The target was the bacterial UPF0102 protein A2Z27_00235.

Target sequence: MVGKVNKKLSGKEGEDSAVNYLAGLGYKILHRNFRAGRKEIDIVALDGKELVFVEVKAGKSKEFGEPELRVDERKQKNLAEVAQKFLAETKLDFESCRFDVLGVDLETKMIVHYRGAFVLPEQE

Starting minibinder sequence: NEEEELEEVREFLEEVEEELREEPEISPEFVEAGKEAIKELKENLPENAEKILLWMRAVRHGPVNVYFEGNPALSILGTAVYEIQIRRAARRR

Here is the predicted structure of the unmutated complex.
């Protein structure tokens, strides 16, 4: 069994695991790696009428629950900009949106799902 | 030590089972699924203890859903604890 994987490989495998997990919850997966310019959101999904923007982070299970799973403020701003572009272009019928973070440990198979992990930094 | 950790996990599972039964807004079908998952985990506790401890650590900073790919019982337990936590938070405000 492989121990620690490099970021490039764990990114794809981590996203595959996250998609399978979300689909198993009944989410409808709309996009993987939705791009706006040089920025992207790992997964865009629907949880019923709620539009969910998902950041996937590879990590070690013993570190889940630690502050390092927080998405830093710069990353939050980048994700918000991509999400706002998606919202401006979508014709989807949705009632609300949120940002989720999934911590994925490919070695232990543990996924930790932070629903509504952060809010849009928009002040309007 | 190892015996103290197993007892801590056992006590945690029993606490979740009690809380699950007492939660009025959780469906009877899910309560039964949670009880069956807890029973299975307790019957195989030494094998599951490390993962349950990881999970107990992960929920330290607030309600999160914990899932273990390929382990339905652990994943059901994770969802049960999450549902209890968010419903309690909603009532406490």
């Amino acid at each position: 069994m492989v121990g620690k994987v490099n970021k490039k490989l764990s990114g794809k495998e981590g996203e595959d695991s996250a998609v399978n997990y979300l689909a198993g919850l009944g989410y409808k997966i709309l996009h993987r790696n939705f791009r706006a310019g040089r920025k992207e959101i790992d997964i865009v999904a629907l949880d019923g009428k709620e539009l969910v923007f998902v950041e996937v982070k590879a990590g070690k299970s013993k570190e889940f629950g630690e502050p390092e799973l927080r998405v830093d403020e710069r990353k939050q701003k980048n994700l918000a900009e991509v999400a706002q572009k998606f919202l401006a272009e979508t014709k989807l019928d949705f009632e609300s949106c949120r940002f989720d973070v999934l911590g994925v440990d490919l070695e232990t198979k543990m996924i930790v799902h932070y629903r509504g992990a952060f809010v849009l930094p928009e002040q309007e | 030590n190892e015996e103290e950790e197993l007892e801590e996990v056992r006590e945690f599972l029993e606490e979740v089972e009690e809380e699950l039964r007492e939660e009025p807004e959780i469906s009877p079908e899910f309560v039964e699924a949670g009880k069956e998952a807890i029973k299975e985990l307790k019957e195989n506790l030494p094998e599951n203890a490390e993962k349950i401890l990881l999970w107990m650590r992960a929920v330290r900073h607030g309600p999160v859903n914990v899932y273990f790919e390929g382990n339905p019982a652990l994943s059901i337990l994770g969802t049960a604890v999450y549902e209890i936590q968010i419903r309690r938070a909603a009532r406490r405000r």

All structures and binding outcomes here are predictions drawn from modeled interfaces, not measurements.

The first design made the substitution Y67W in the binder's strand, where Tyr67 lay against target Tyr21 and Ile111 and shared a backbone hydrogen bond with Ile111. Predicted binding was weaker, and the starting design remained the incumbent. The variant could not be placed reliably on the target, so it is only an inference that the larger indole ring fitted this surface less well.

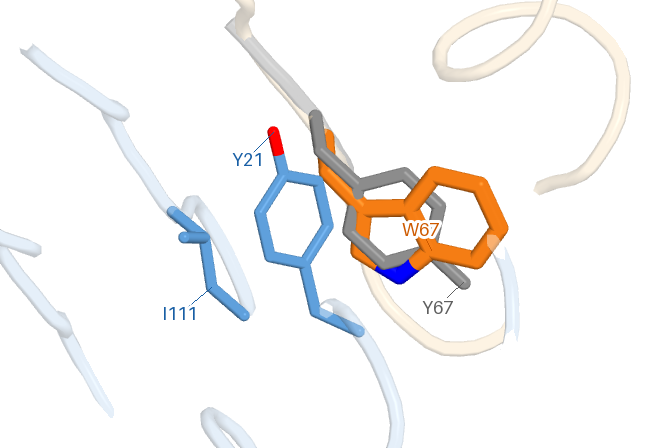
Y67W beside target Tyr21 and Ile111, with the old side chain in gray, the new one in orange and target residues in blue. In every panel, a dashed line is a polar contact in that particular model; the text goes by what most predictions agree on, which may be fewer bonds.

A58K put a long, charged side chain on the binder's third helix, where Ala58 touched target Phe64. Predicted binding was about the same, and the substitution was not kept. Lys58 still met Phe64, while binder Leu54 lost its contact with target Ser61. Lysine's flexible chain may have let it rest against the ring while turning its charge toward solvent.

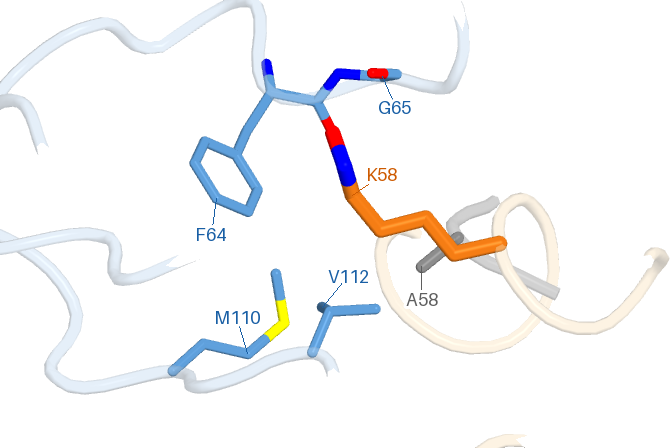
A58K with target Phe64, Gly65, Met110 and Val112.

In the binder's strand, N65T replaced an asparagine that hydrogen-bonded to target Tyr21 and paired through its backbone with target His113. This design had much weaker predicted binding than the incumbent and gave no dependable model of the complex. Threonine may have been too short to reach Tyr21, but the contacts did not establish that as the cause.

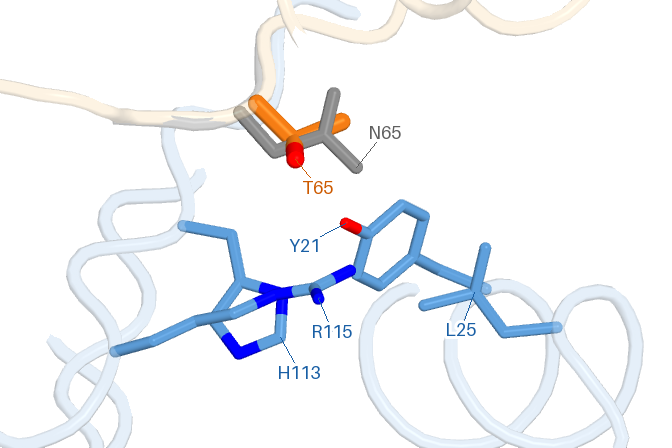
N65T with target Tyr21, Leu25, His113 and Arg115.

Y67D exchanged the binder ring that covered target Tyr21 and Ile111 for a short acidic side chain. Predicted binding became far weaker, and no clear binding geometry emerged. Aspartate would offer little surface to these residues, bring a charge to a largely nonpolar patch and suit a strand poorly, any of which could have contributed.

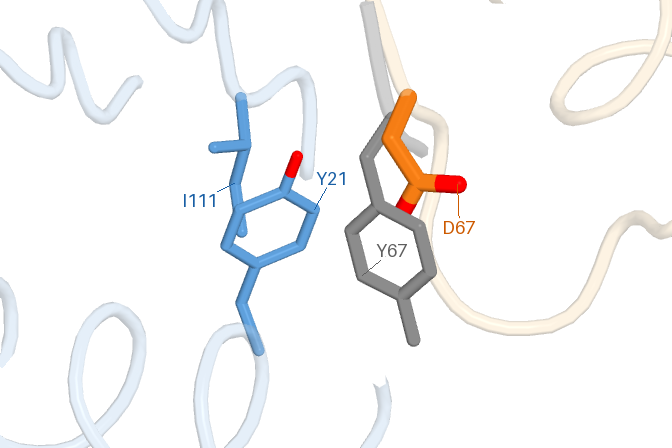
Y67D beside target Tyr21 and Ile111.

Y67K placed a positive charge at the same position, again removing the ring from target Tyr21 and Ile111. The result was much weaker predicted binding, with the binder's placement uncertain. Since either charge cost more than tryptophan had, the site appeared to prefer an uncharged aromatic side chain of about tyrosine's size.

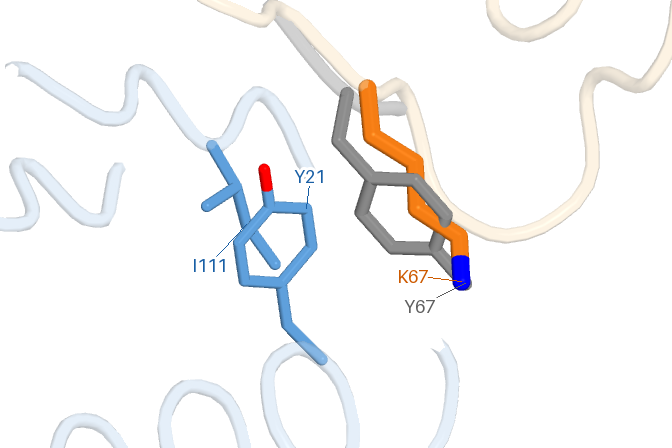
Y67K beside target Tyr21 and Ile111.

E69M changed the loop just after the binder's strand, where Glu69 engaged the target only through a backbone hydrogen bond with Lys109. Predicted binding was stronger, and this design became the incumbent. Met69 preserved the backbone bond and laid its side chain against target Ser17, Lys109 and Ile111. The gain probably came from a flexible, nonpolar chain covering surface that glutamate had left unused.

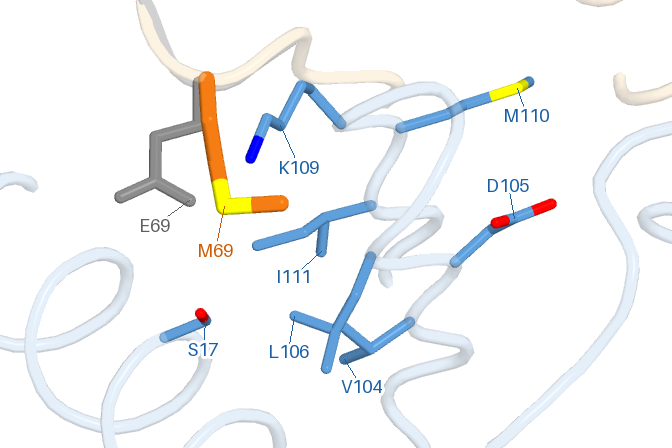
E69M among target residues including Ser17, Lys109 and Ile111.

With Met69 carried forward, A58L enlarged the binder alanine that faced target Phe64. Predicted binding was far weaker than the incumbent's, and the complex could not be modeled with confidence. Lysine had been tolerated here before E69M, so size alone seemed an unlikely cause. Leucine's branched bulk may have been harder to accommodate than a slender chain able to bend away.

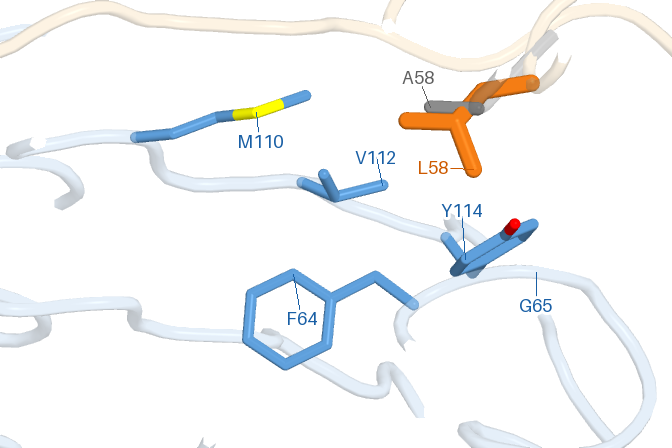
A58L with target Phe64, Gly65, Met110, Val112 and Tyr114.

N65I made a binder strand position nonpolar, removing the amide that hydrogen-bonded to target Tyr21. Predicted binding was essentially unchanged, so the incumbent kept Asn65. Ile65 maintained the backbone pairing with target His113 and added packing against His113 and Arg115, which plausibly offset the missing bond. Because isoleucine is also beta-branched, neither branching nor loss of that bond was enough to explain the earlier threonine result; threonine may have been too small to supply the replacement packing.

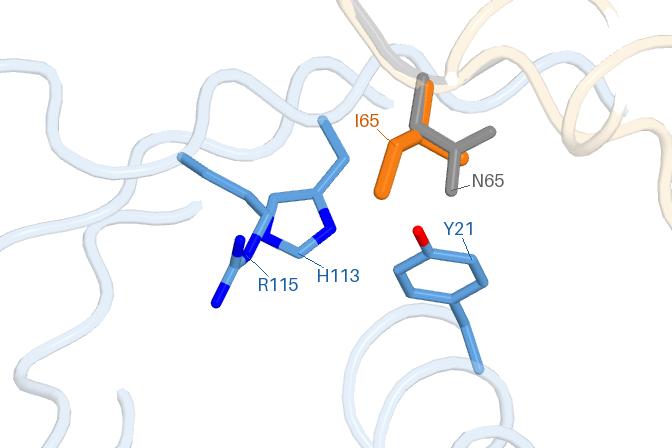
N65I with target Tyr21, His113 and Arg115.

K42L altered the binder's second helix at a lysine that had no persistent contact with the target. It made no appreciable difference to predicted binding and was not retained. Leu42 also stayed clear of the target, as might be expected for a position outside the interface.

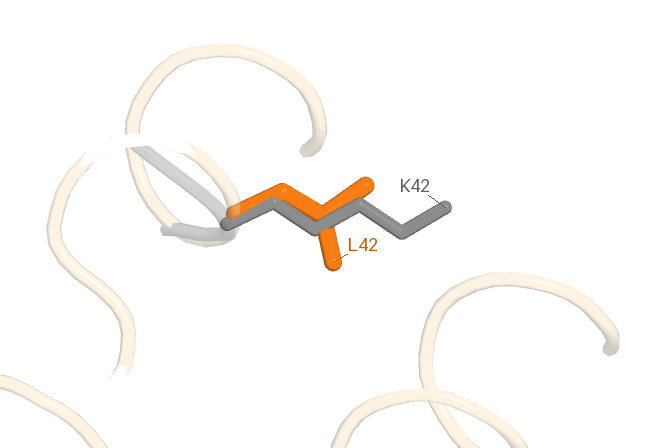
K42L, with no target residue near enough to be drawn.

H61L/V64H/N65I/F68Y changed the binder's strand and the loop leading into it. His61 had grazed target Gly65 and Glu66, Val64 had rested on target Val112 and Tyr114, Asn65 had hydrogen-bonded to target Tyr21 and His113, and Phe68 had lain against target Met110. Together the substitutions made predicted binding much weaker, leaving no trustworthy arrangement to inspect. N65I had been neutral alone, which pointed to the others or to the combination. Added polarity at positions 64 and 68 was one possible cause.

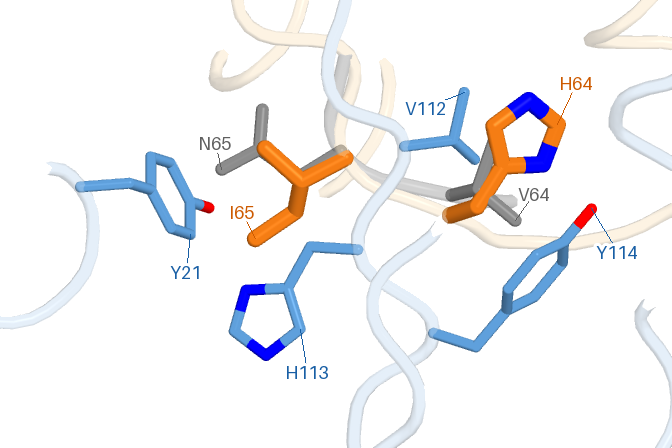
N65I and V64H with target Tyr21, Val112, His113 and Tyr114.

K51Y/R57S/V66I/Y67L spanned the binder's third helix and strand. In the helix, Lys51 had brushed target Thr108 and Arg57 had leaned on target Lys62; in the strand, Val66 had met target Met110 and Tyr67 had covered target Tyr21 and Ile111. Much weaker predicted binding followed, with no well-defined complex. Losing the tyrosine was a reasonable suspect, given the single substitutions there, but its share could not be separated from the rest.

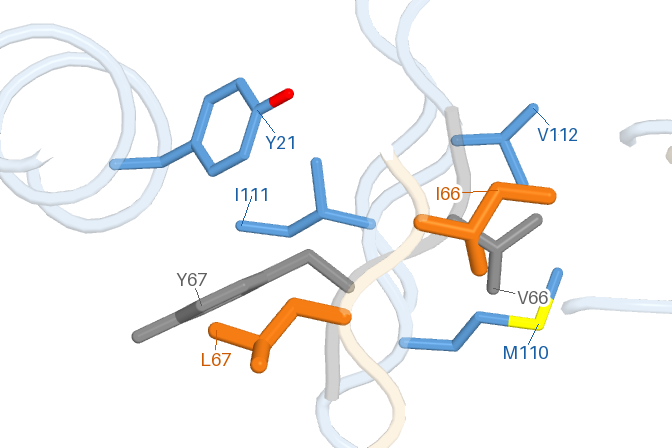
Y67L and V66I with target Tyr21, Met110, Ile111 and Val112.

L54I moved the side-chain branch of a residue in the binder's third helix that nestled against target Ser61, Lys62 and Met110. Predicted binding was far weaker, and the new contacts could not be determined. Isoleucine matches leucine in size but branches next to the backbone, which may have spoiled a close fit or suited the helix less well.

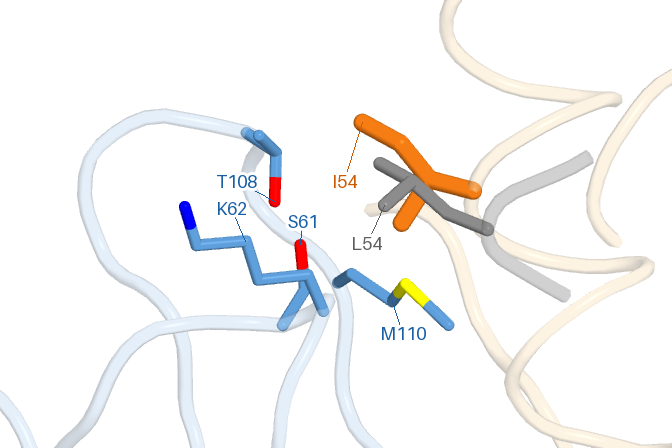
L54I with target Ser61, Lys62, Thr108 and Met110.

V64T/N65L/F68H/M69K ran along the binder's strand and its flanking loops. It replaced Val64 against target Val112 and Tyr114, Asn65 at target Tyr21 and His113, Phe68 against target Met110, and Met69 against target Ser17, Lys109 and Ile111. Predicted binding came out much weaker, and the E69M design remained the incumbent. No convincing bound structure was obtained. Making several nonpolar contact residues polar or charged probably hurt, although no single substitution could be blamed.

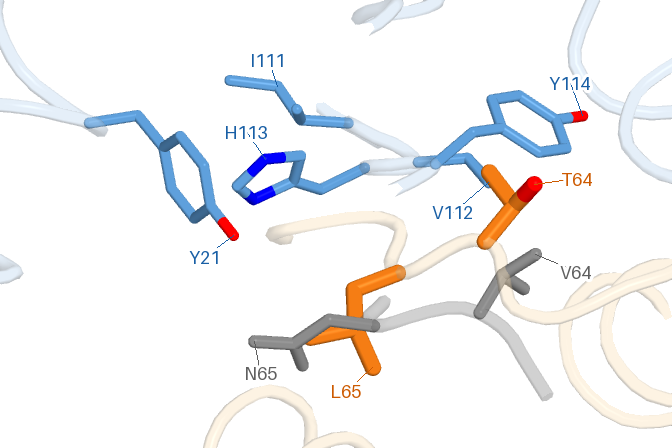
N65L and V64T laid onto the earlier design's pose, with target Tyr21, Ile111, Val112, His113 and Tyr114.

V9A/F30L/K51L/N65I was spread across the binder. Val9 and Phe30, in the first and second helices, had made no lasting target contact, Lys51 had skimmed target Thr108, and Asn65 had hydrogen-bonded to target Tyr21 and His113. This combination gave stronger predicted binding, and all four substitutions passed into the incumbent.

Ile65 again paired with the backbone of target His113 and lay against His113 and Arg115, while binder Val64 gained a contact with His113. Leu51 still only skimmed Thr108, and Ala9 and Leu30 stayed off the target. Since N65I alone had been neutral, the gain seemed to need at least one of the other substitutions, perhaps through a small adjustment of the binder's fold.

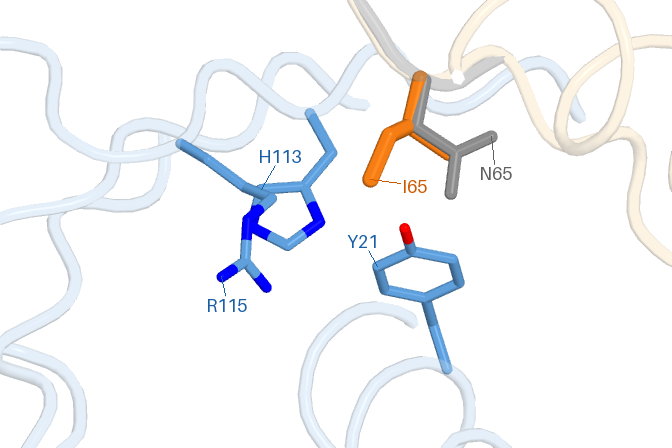
N65I beside target Tyr21, His113 and Arg115.

L51I/A58D/I65L/F68L again involved the binder's third helix and strand. Leu51 had lightly touched target Thr108, and Ala58 had made glancing contact with target Phe64, Gly65, Met110 and Val112. Ile65 had sat against target His113 and Arg115, and Phe68 against Met110. Relative to the new incumbent, predicted binding was far weaker, and the binder's position was unresolved. An aspartate in the mostly nonpolar surroundings of position 58 was a plausible liability, though it was not tested alone.

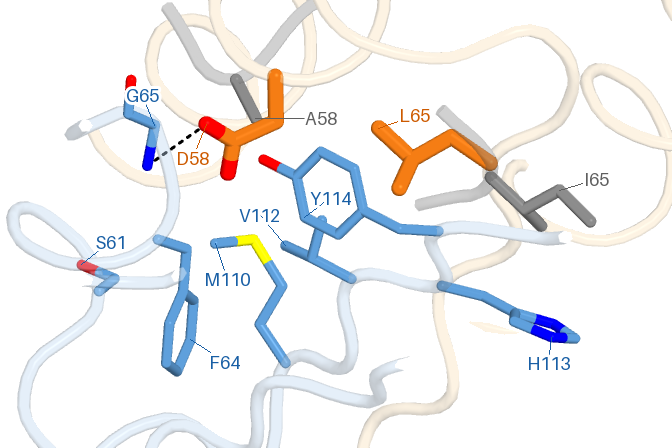
I65L and A58D among target residues including Phe64, Met110, Val112 and His113.

W55M replaced a bulky ring in the binder's third helix that only just reached target Met110. Predicted binding grew stronger, and Met55 was carried into the incumbent. Its contact with Met110 was similarly marginal, and binder Val64 lost its contact with target His113, so the contacts did not explain the gain. Easier packing within the binder was one possibility.

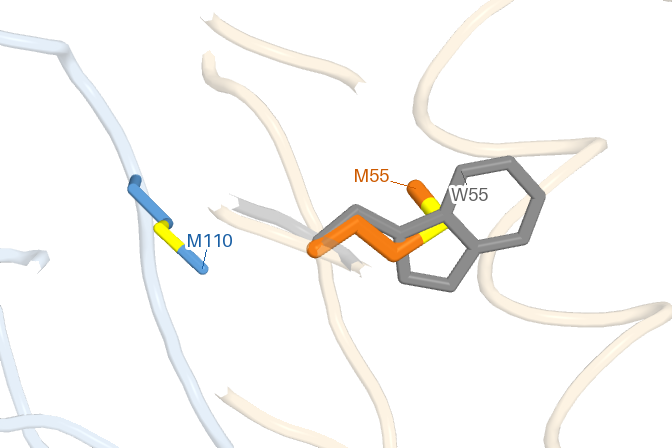
W55M beside target Met110.

L54Q/R57Y/V64T/Y82E altered both nonpolar and charged contacts. Binder Leu54 had fitted against target Ser61, Lys62 and Met110, while Arg57 had lain along Lys62, hydrogen-bonded to its backbone and formed a salt bridge with target Glu66. Binder Val64 had met target Val112 and Tyr114, and Tyr82 in the fourth helix had grazed target Arg115. Predicted binding was much weaker, no reliable complex emerged, and the incumbent stood. Loss of the salt bridge and added polarity at positions 54 and 64 could each have contributed.

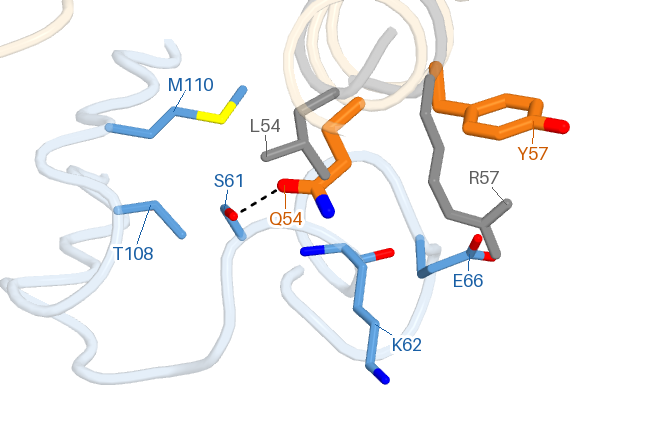
L54Q and R57Y with target Ser61, Lys62, Glu66, Thr108 and Met110.

The best design overall carried V9A/F30L/K51L/W55M/N65I/E69M. Its predicted binding was far stronger than that of the starting design, and its interface was modeled with confidence.

Final sequence: NEEEELEEAREFLEEVEEELREEPEISPELVEAGKEAIKELKENLPENAELILLMMRAVRHGPVIVYFMGNPALSILGTAVYEIQIRRAARRR

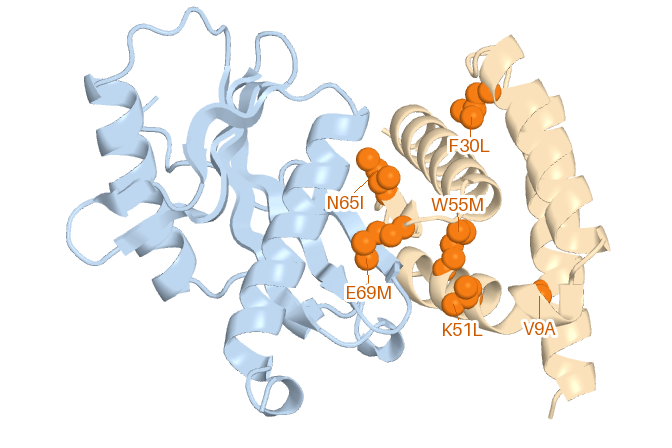
The whole final complex, with the target in pale blue, the binder in pale orange and side chains that differ from the start as orange spheres.

The predictions favored a binder whose strand and adjoining loop paired with the backbone of target Lys109, Ile111 and His113, with largely nonpolar side chains covering the surface nearby. That meant binder Val64 against target Val112 and Tyr114, binder Val66 and Phe68 against target Met110, and binder Tyr67 against target Tyr21 and Ile111. Single substitutions supported tyrosine at 67 and methionine at 69, whereas positions 64, 66 and 68 were changed only in groups. Position 65 accepted either a hydrogen-bonding asparagine or a well-packed isoleucine.

On the binder's third helix, the predictions favored leucine at 54, methionine over tryptophan at 55, and a small alanine at 58 facing target Phe64, with lysine tolerated there. Binder Arg57 supplied a charge partner for target Glu66, although its contribution was never isolated. The changes to avoid, judged by predicted binding, were a charge or a larger ring at 67, isoleucine at 54, leucine at 58, threonine at 65, and combinations that made the nonpolar contact positions polar.